# Shaping a nanobody against a chemotaxis protein

The surface this binder covers on its target, a chemotaxis protein, is mostly beta strands and their connecting loops, where aromatic and aliphatic side chains lie among charged ones. The binder is a nanobody, with binding loops CDR1, CDR2 and CDR3 set on a framework.

Target sequence: MKLEGMILDDSDIIQETKTDRGTGQQIQIGKLNLITTNPTSTIEVKIGTDLWNGGEGGKILKQFIGKRMNFEVEYKAFSFGNDEGKHVSLTGFHLFALPESNK

Starting binder: QVQLVESGGGLVQAGGSLRLSCAASGRTSGIEASGWFRQAPGKEREFVAVVLVNFGDTDYAHSVKGRFTISRDNAKNTVYLQMNSLKPEDTAVYYCAVATRLSSGGYEDYWGQGTQVTVSS

Here is the predicted structure of the unmutated complex.
């Protein structure tokens, strides 16, 4: 889906590092804070390691600071296992694709 | 279509350790979560642990926190469950499962055949 908003500055594009406790491997993920209108609000958009791409996703997003535009997002909530053992551990808006200039 | 193959089950004394593995093959690019469930005789299947593929977040059933560790090898599409300080109550068939993102926007679960873990006192 499309989410209209704006990135205010660099502080709204955030890297987080996660360490796999079993293997010791690290991955980097992102978080994006978007300012919306009608109503004015801040919406958090999560960015998985595939789109974050070691920080390159963040560099691309920085090119769009100050631009009111449509971001390609996806709302996720998932069930895992049967009804008795289900846990929902992934919820909220997630970046579906990095922005492009010719949308 | 995802195929899951569990391994590493067996018989172990209480206080011992086992490491389960689950190798995924087929259409693995759509997997967003991998996890472990277990079912003891006469009981319903219960959640054990989950890891998010693209975020690395983990979650555990309260009964296994601090004793079990889920981990994932991204290159091998393999999820592991390190089980330490095993108790007789941990005796169950352990199932690997994955949640796959559908193009329609939902999720579909795939399950392994299970591997037996028996913890003797």
């Amino acid at each position: 889906m499309k989410l209209e908003g704006m990135i205010l500055d660099d502080s709204d594009i955030i890297q987080e590092t996660k360490t796999d406790r079993g293997t010791g491997q690290q991955i980097q993920i992102g978080k994006l804070n978007l300012i919306t209108t009608n109503p004015t609000s801040t919406i958090e958009v999560k960015i998985g390691t595939d789109l974050w791409n070691g920080g390159e996703g963040g560099k691309i997003l920085k090119q769009f600071i100050g631009k009111r535009m449509n971001f390609e997002v996806e709302y996720k909530a998932f069930s895992f296992g049967n009804d008795e053992g289900k846990h929902v551990s992934l919820t909220g808006f997630h970046l579906f694709a990095l922005p492009e200039s010719n949308k | 279509q995802v195929q899951l193959v569990e391994s590493g089950g067996g018989l172990v004394q209480a206080g011992g350790s086992l490491r389960l593995s689950c190798a995924a093959s087929g259409r693995t690019s759509g997997i967003e979560a991998s996890g472990w469930f277990r079912q003891a005789p006469g009981k319903e299947r219960e959640f054990v642990a989950v890891v998010l593929v693209n975020f690395g977040d983990t979650d555990y059933a309260h009964s296994v926190k601090g004793r079990f560790t889920i981990s994932r090898d991204n290159a091998k599409n393999t999820v592991y469950l390190q089980m330490n300080s095993l108790k007789p109550e941990d005796t169950a068939v352990y199932y690997c499962a994955v949640a796959t993102r559908l193009s329609s926007g939902g999720y579909e679960d795939y399950w392994g055949q299970g591997t037996q873990v028996t913890v003797s006192s």

All structures and binding effects here are computed, and none has been measured. Numbering runs sequentially along each chain, without an antibody numbering scheme. Residues belong to the binder unless marked as the target's. Each trial is compared with the working design, the best so far, which changes only when mutations are kept.

## CDR3 and CDR2 along the target's strands

Trial 1. In CDR3, G105 has no consistent partner and Y107 rests on target F78. Would a variant ordered with G105->Y and Y107->N bind better or worse?

Prediction: Neither, it is about the same. Y105 finds no partner, while N107 still meets target F78 and hydrogen-bonds to the backbone of target S79. That contact apparently needs no ring.

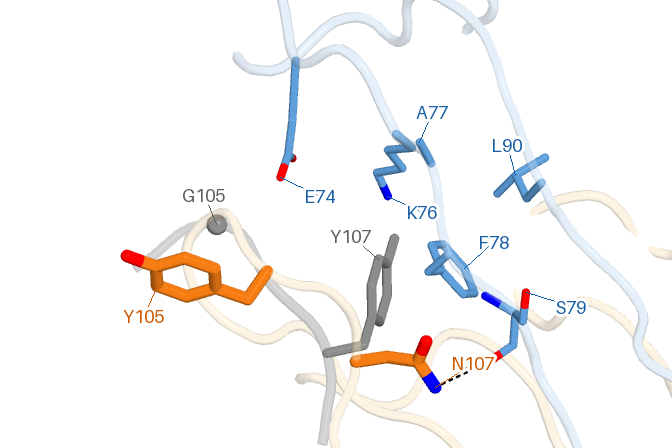
Y107->N and G105->Y near target F78 and S79, with old side chains gray, new ones orange and target residues blue. These views use one predicted model apiece and draw its polar contacts as dashes; only those that persist from model to model count as bonds in the text.

Trial 2. F55 in CDR2 lies against target I29, K46, I47, G48, L90 and H94, and Y107 against target F78. Do F55->Y and Y107->F reduce affinity?

Prediction: No, affinity seems steady. Y55 hydrogen-bonds to target H94 and the backbone of target G48 but leaves target I29, perhaps an even trade. F107 keeps the tyrosine's contact.

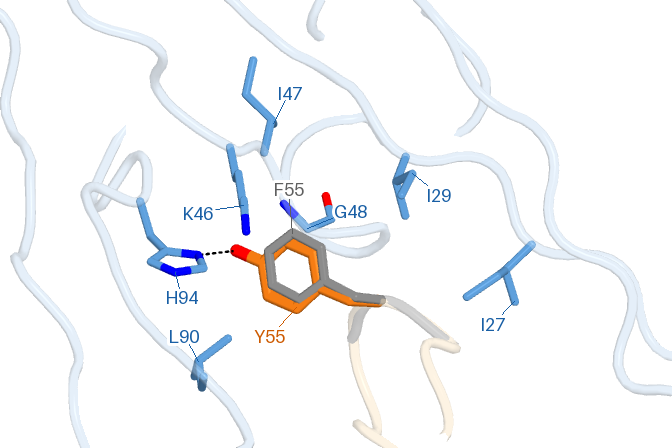
F55->Y among target I29, K46, G48 and H94.

Trial 3. In CDR2, L52 grazes target F78, S89 and L90, and N54 shares a backbone hydrogen bond with target T49. Y107 meets target F78. Are L52->I, N54->G and Y107->R a good idea?

Prediction: Neither good nor bad, as binding holds steady. I52 settles against target S89 and L90, R107 retains target F78, and G54 loses the backbone bond. CDR2 gains contacts with target K18 and R21 while the framework gives up target D20 and G22, so the changes may cancel.

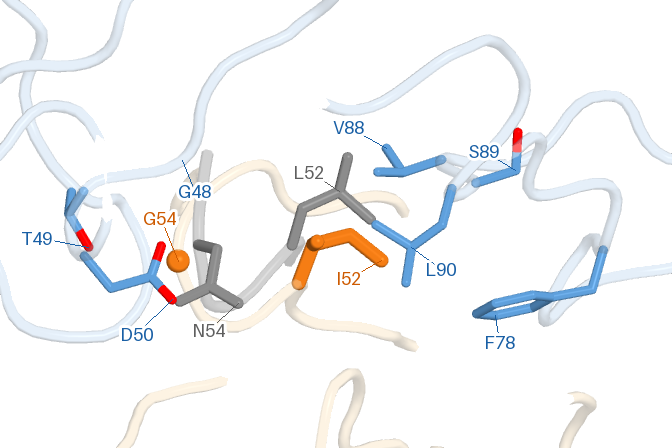
N54->G and L52->I near target T49, S89 and L90.

Trial 4. F55 occupies its site by target K46 and H94, D59 in CDR2 skims target H87, and A97 in CDR3 touches target F80. How would affinity compare with F55->W, D59->E and A97->V?

Prediction: Lower than the working design's. The variant has no reliable modelled placement, so its contacts offer no explanation. Every mutation adds bulk, making crowding plausible.

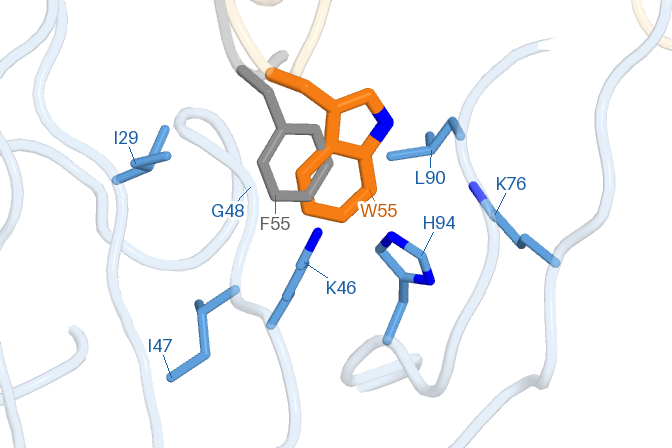
F55->W beside target I29, K46 and H94.

Trial 5. D57 in CDR2 forms a salt bridge with target K18, A97 touches target F80, and G105 has no regular partner. What is the verdict on D57->N, A97->I and G105->Q?

Prediction: Detrimental, with the binder's position uncertain. Asparagine lacks the charge for a salt bridge, and isoleucine may crowd target F80, but the effects cannot be separated.

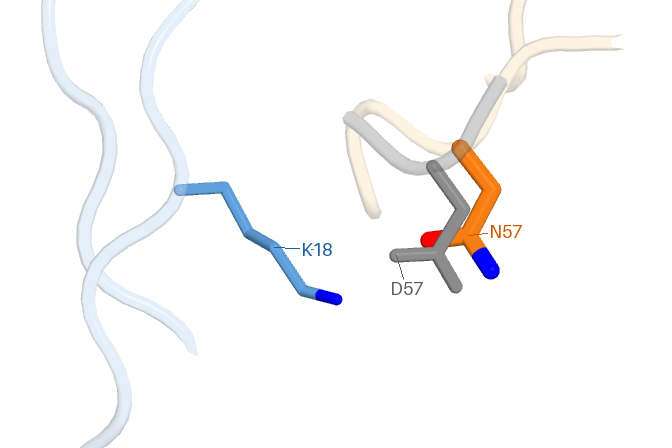
D57->N beside target K18.

## CDR1 and the polar residues of CDR2

Trial 6. G35 in CDR1 lies at the edge of target F80, and D57 pairs with target K18. Do G35->R and D57->S make a better binder?

Prediction: No, a far worse one, with no dependable docked structure. Arginine may not fit where glycine sits, and serine removes the charge facing the lysine.

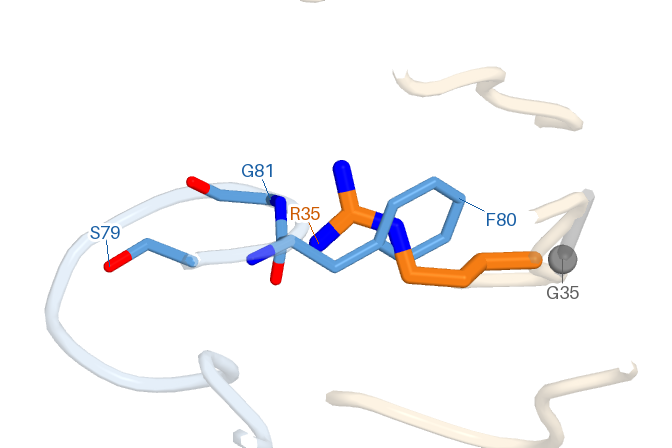
G35->R near target S79, F80 and G81, with the variant laid onto the working design's pose.

Trial 7. L52 lightly contacts target F78, S89 and L90, and N54 bonds to the backbone of target T49. Would a variant ordered with L52->I and N54->K bind better or worse?

Prediction: Worse, and its placement is unresolved. I52 is tolerated in trial 3, which casts suspicion on the lysine without proving it responsible.

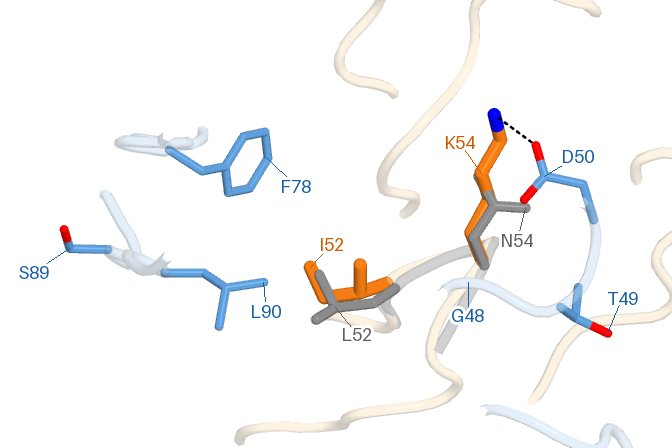
N54->K and L52->I near target T49, D50 and L90.

Trial 8. N54 meets the backbone of target T49, and D57 pairs with target K18. Do N54->D and D57->S reduce affinity?

Prediction: Yes, affinity seems to fall sharply. No trustworthy arrangement emerges, but the pair removes a favorable charge and may put a repulsive one near target D50.

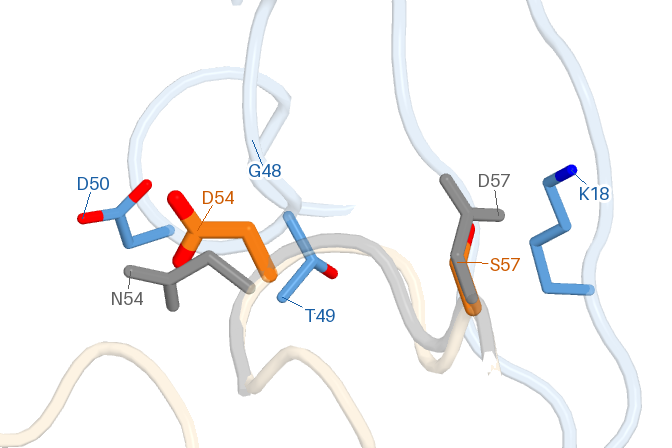
N54->D and D57->S near target K18, T49 and D50, with the variant laid onto the working design's pose.

## Around target F78 and F80

Trial 9. In CDR3, A99 touches target F80 and Y107 touches target F78. Are A99->L and Y107->S a good idea?

Prediction: A good idea, as affinity rises greatly, and both mutations are kept. L99 spans target F78, S79 and F80, while S107 has no lasting contact. Elsewhere, E32 reaches target F78 and N54 bonds to target D50. Leucine probably fills hydrophobic space that alanine leaves open, though it is not tested alone.

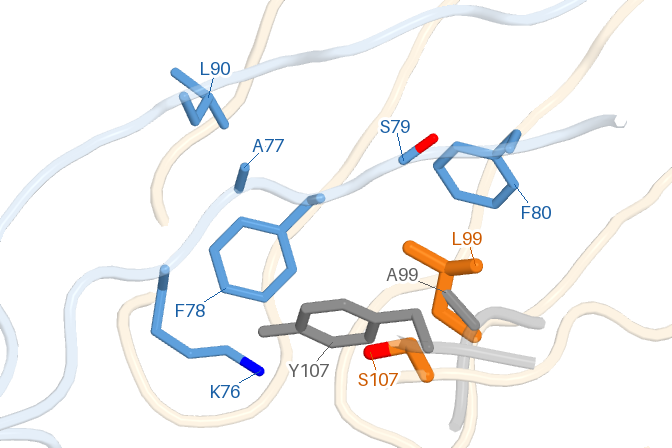
A99->L and Y107->S beside target F78, S79 and F80.

Trial 10. L52 now rests on target F78 and L90, and S107 has no stable partner. How would affinity compare with L52->I and S107->Y?

Prediction: Lower than the working design's. I52 keeps the same partners and Y107 regains target F78, while D59 slips off target L90. These contacts do not clearly explain the drop.

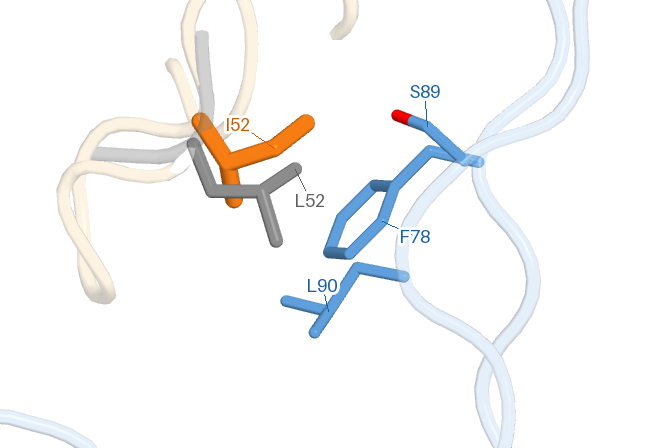
L52->I beside target F78, S89 and L90.

Trial 11. T58 in CDR2 brushes target L90, V98 in CDR3 brushes target F80, and L99 covers target F78 through F80. What is the verdict on T58->S, V98->F and L99->F?

Prediction: Strongly detrimental. F99 retains only target F80, F98 finds no partner, and S58 just reaches target V88. The binder shifts, taking framework F37 and F47 off target H87. The added rings may be too bulky for the earlier fit.

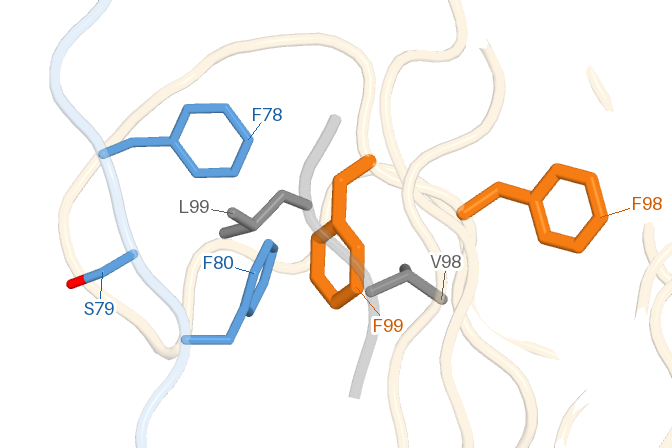
L99->F and V98->F near target F78, S79 and F80.

Trial 12. G35 borders target F80, while N54 lies against target T49 and hydrogen-bonds to its backbone and to target D50. Do G35->I and N54->Y make a better binder?

Prediction: No, a far worse one, whose placement cannot be trusted. Either larger side chain could obstruct a close approach.

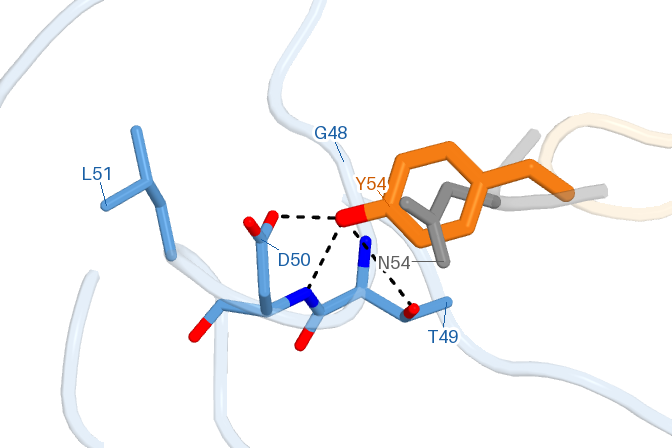
N54->Y near target G48, T49 and D50.

## The CDR2 face, from target K18 to H94

Trial 13. L52 contacts target F78 and L90, F55 contacts target K46, I47, G48 and H94, and S107 remains unengaged. Would a variant ordered with L52->I, F55->L and S107->Y bind better or worse?

Prediction: Better, and all three are kept. I52 holds the same partners, Y107 meets target F78, and L55 trades target I47 for I29. Only F55->L separates this variant from trial 10, so it earns the credit in this setting. A smaller, flexible hydrophobic side chain may seat more comfortably than a ring.

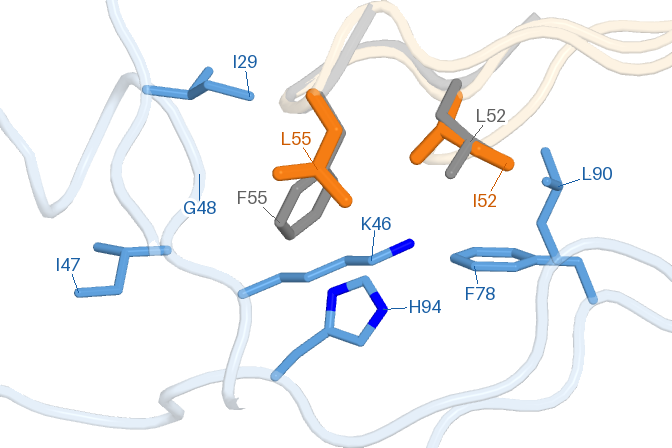
F55->L and L52->I near target I29, K46, F78 and H94.

Trial 14. N54 bonds to the backbone of target T49, and Y107 rests on target F78. Do N54->Q and Y107->W reduce affinity?

Prediction: No, affinity seems to increase, and both are kept. Q54 retains the backbone bond and adds hydrogen bonds to the backbones of target T49 and D50 and to the D50 side chain. W107 spreads over target K76, F78 and S79 and bonds to the backbone of target A77. The longer amide, the broader ring or both could be responsible.

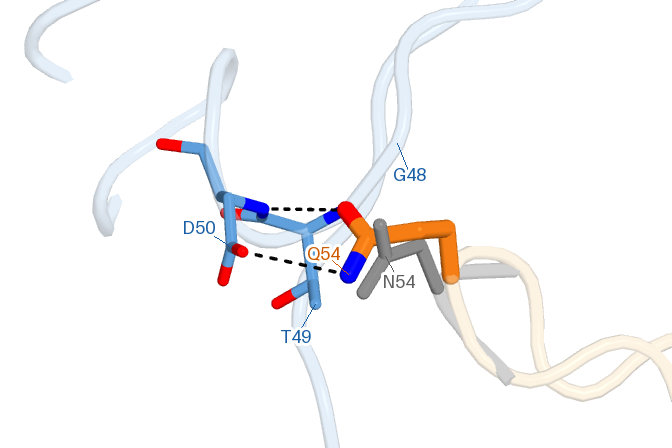
N54->Q beside target G48, T49 and D50.

Trial 15. V53 in CDR2 grazes target I27, and D57 now forms salt bridges with target K18 and K46. Are V53->T and D57->Q a good idea?

Prediction: A bad idea, as binding drops steeply. T53 sits much as valine does, but Q57 loses the salt bridges, and D59 and W107 also shed hydrogen bonds. The missing charge is the likeliest cause, consistent with every other replacement of D57.

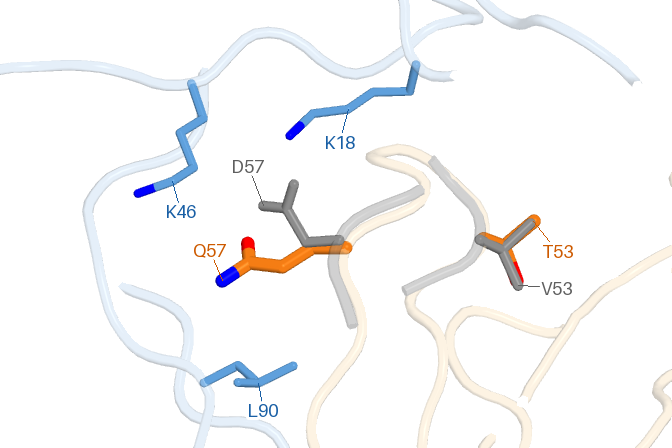
D57->Q and V53->T with target K18, K46 and L90.

Trial 16. I52 contacts target F78 and L90, L55 contacts target I29, K46 and H94, and D59 hydrogen-bonds to target S89 while leaning on target L90. How would affinity compare with I52->L, L55->I and D59->R?

Prediction: Far lower. L52 retains only target F78, I55 only target H94, and R59 loses the hydrogen bond. Side-chain shape seems to matter here, even between leucine and isoleucine, though arginine may account for much of the loss.

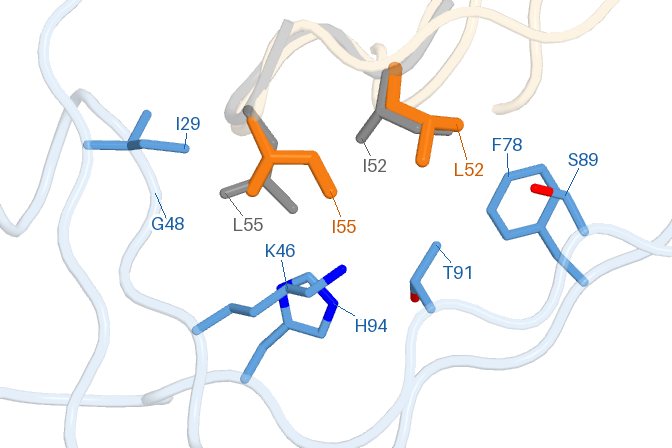
L55->I and I52->L near target I29, K46, F78 and H94.

Trial 17. L55 sits among target I29, K46 and H94, and D59 engages target S89 and L90. What is the verdict on L55->F and D59->G?

Prediction: Strongly detrimental. F55 adds target I47, G48 and L90, but G59 gives up aspartate's contacts and D57 loses its bridge to target K46. The ring's wider reach apparently cannot offset the lost polar interactions.

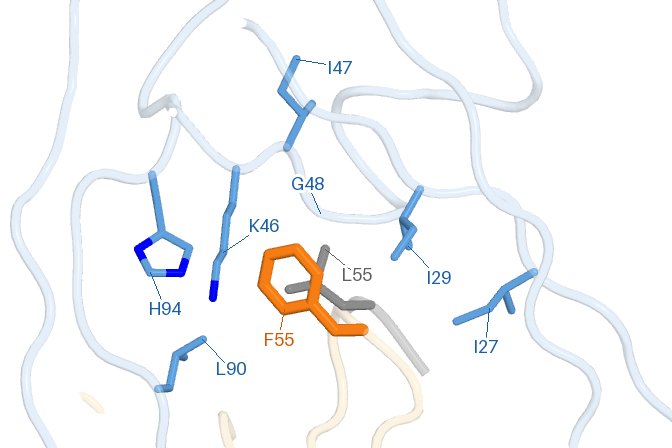
L55->F among target I29, K46, I47, L90 and H94.

Trial 18. I52 meets target F78 and L90, L55 meets target I29, K46 and H94, and W107 lies along target K76 through S79. Do I52->L, L55->F and W107->Y make a better binder?

Prediction: No, a far worse one. L52 keeps its partners, F55 exchanges target I29 for I47 and G48, and Y107 holds only target F78. D59 disengages, and R101 nears the like charge of target K76. Several losses probably add up.

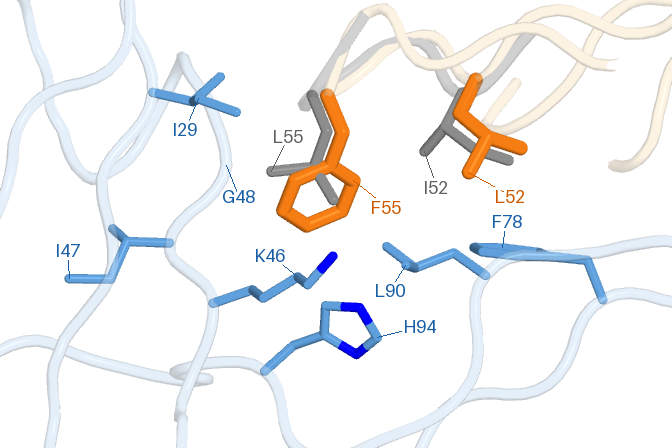
L55->F and I52->L near target K46, I47, F78 and H94.

Trial 19. G35 borders target F80, L55 touches target I29, K46 and H94, and L99 covers target F78 through F80. Would a variant ordered with G35->S, L55->V and L99->I bind better or worse?

Prediction: Worse. S35 meets target F80 and I99 keeps leucine's partners, but V55 loses target K46, and I52 and D59 both leave target L90. Valine may be too short, or the other mutations may nudge CDR2 away.

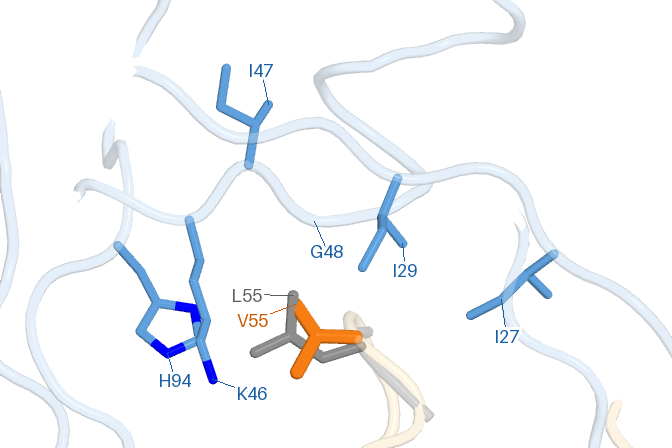
L55->V among target I29, K46 and H94.

## What this target wants

The best design is the one from trial 14, carrying L52->I, N54->Q, F55->L, A99->L and Y107->W. It is predicted to bind far better than the starting binder, and its interface is modelled with confidence.

Final binder: QVQLVESGGGLVQAGGSLRLSCAASGRTSGIEASGWFRQAPGKEREFVAVVIVQLGDTDYAHSVKGRFTISRDNAKNTVYLQMNSLKPEDTAVYYCAVLTRLSSGGWEDYWGQGTQVTVSS

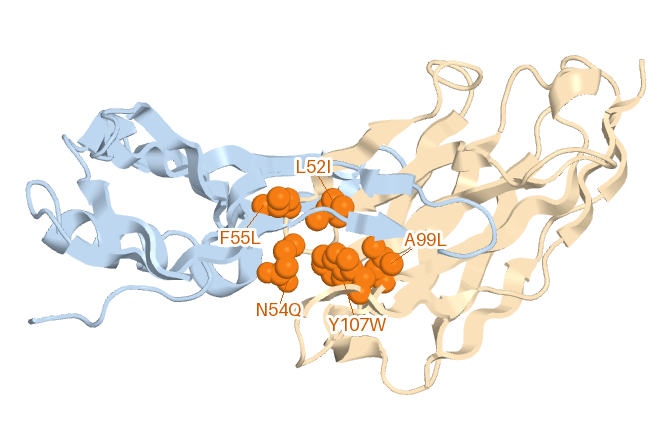
The whole final complex, with the target pale blue, the binder pale orange and side chains that differ from the start as orange spheres.

The predictions favor hydrophobic cover for target F78 and F80: leucine at binder position 99 and tryptophan at 107, supported by I52, V50 and framework F37. Position 107 accepts varied side chains, but tryptophan reaches furthest along the target. In CDR2, they favor leucine at 55 against target I29, K46 and H94, and a neutral amide at 54, preferably glutamine, beside target T49 and D50. They also favor aspartate at 57 for target K18 and K46, and at 59 for target S89. The untested E32 and R101 add salt bridges to target K76 and E74.

The predictions disfavor enlarging G35 or A97 beside target F80, removing the charge at 57, replacing D59, or putting a charged or aromatic residue at 54. Phenylalanine and beta-branched residues also appear less suitable than leucine at 55 and 99. Most of these preferences are inferred from combined mutations, and only leucine over phenylalanine at 55 rests on an isolated comparison.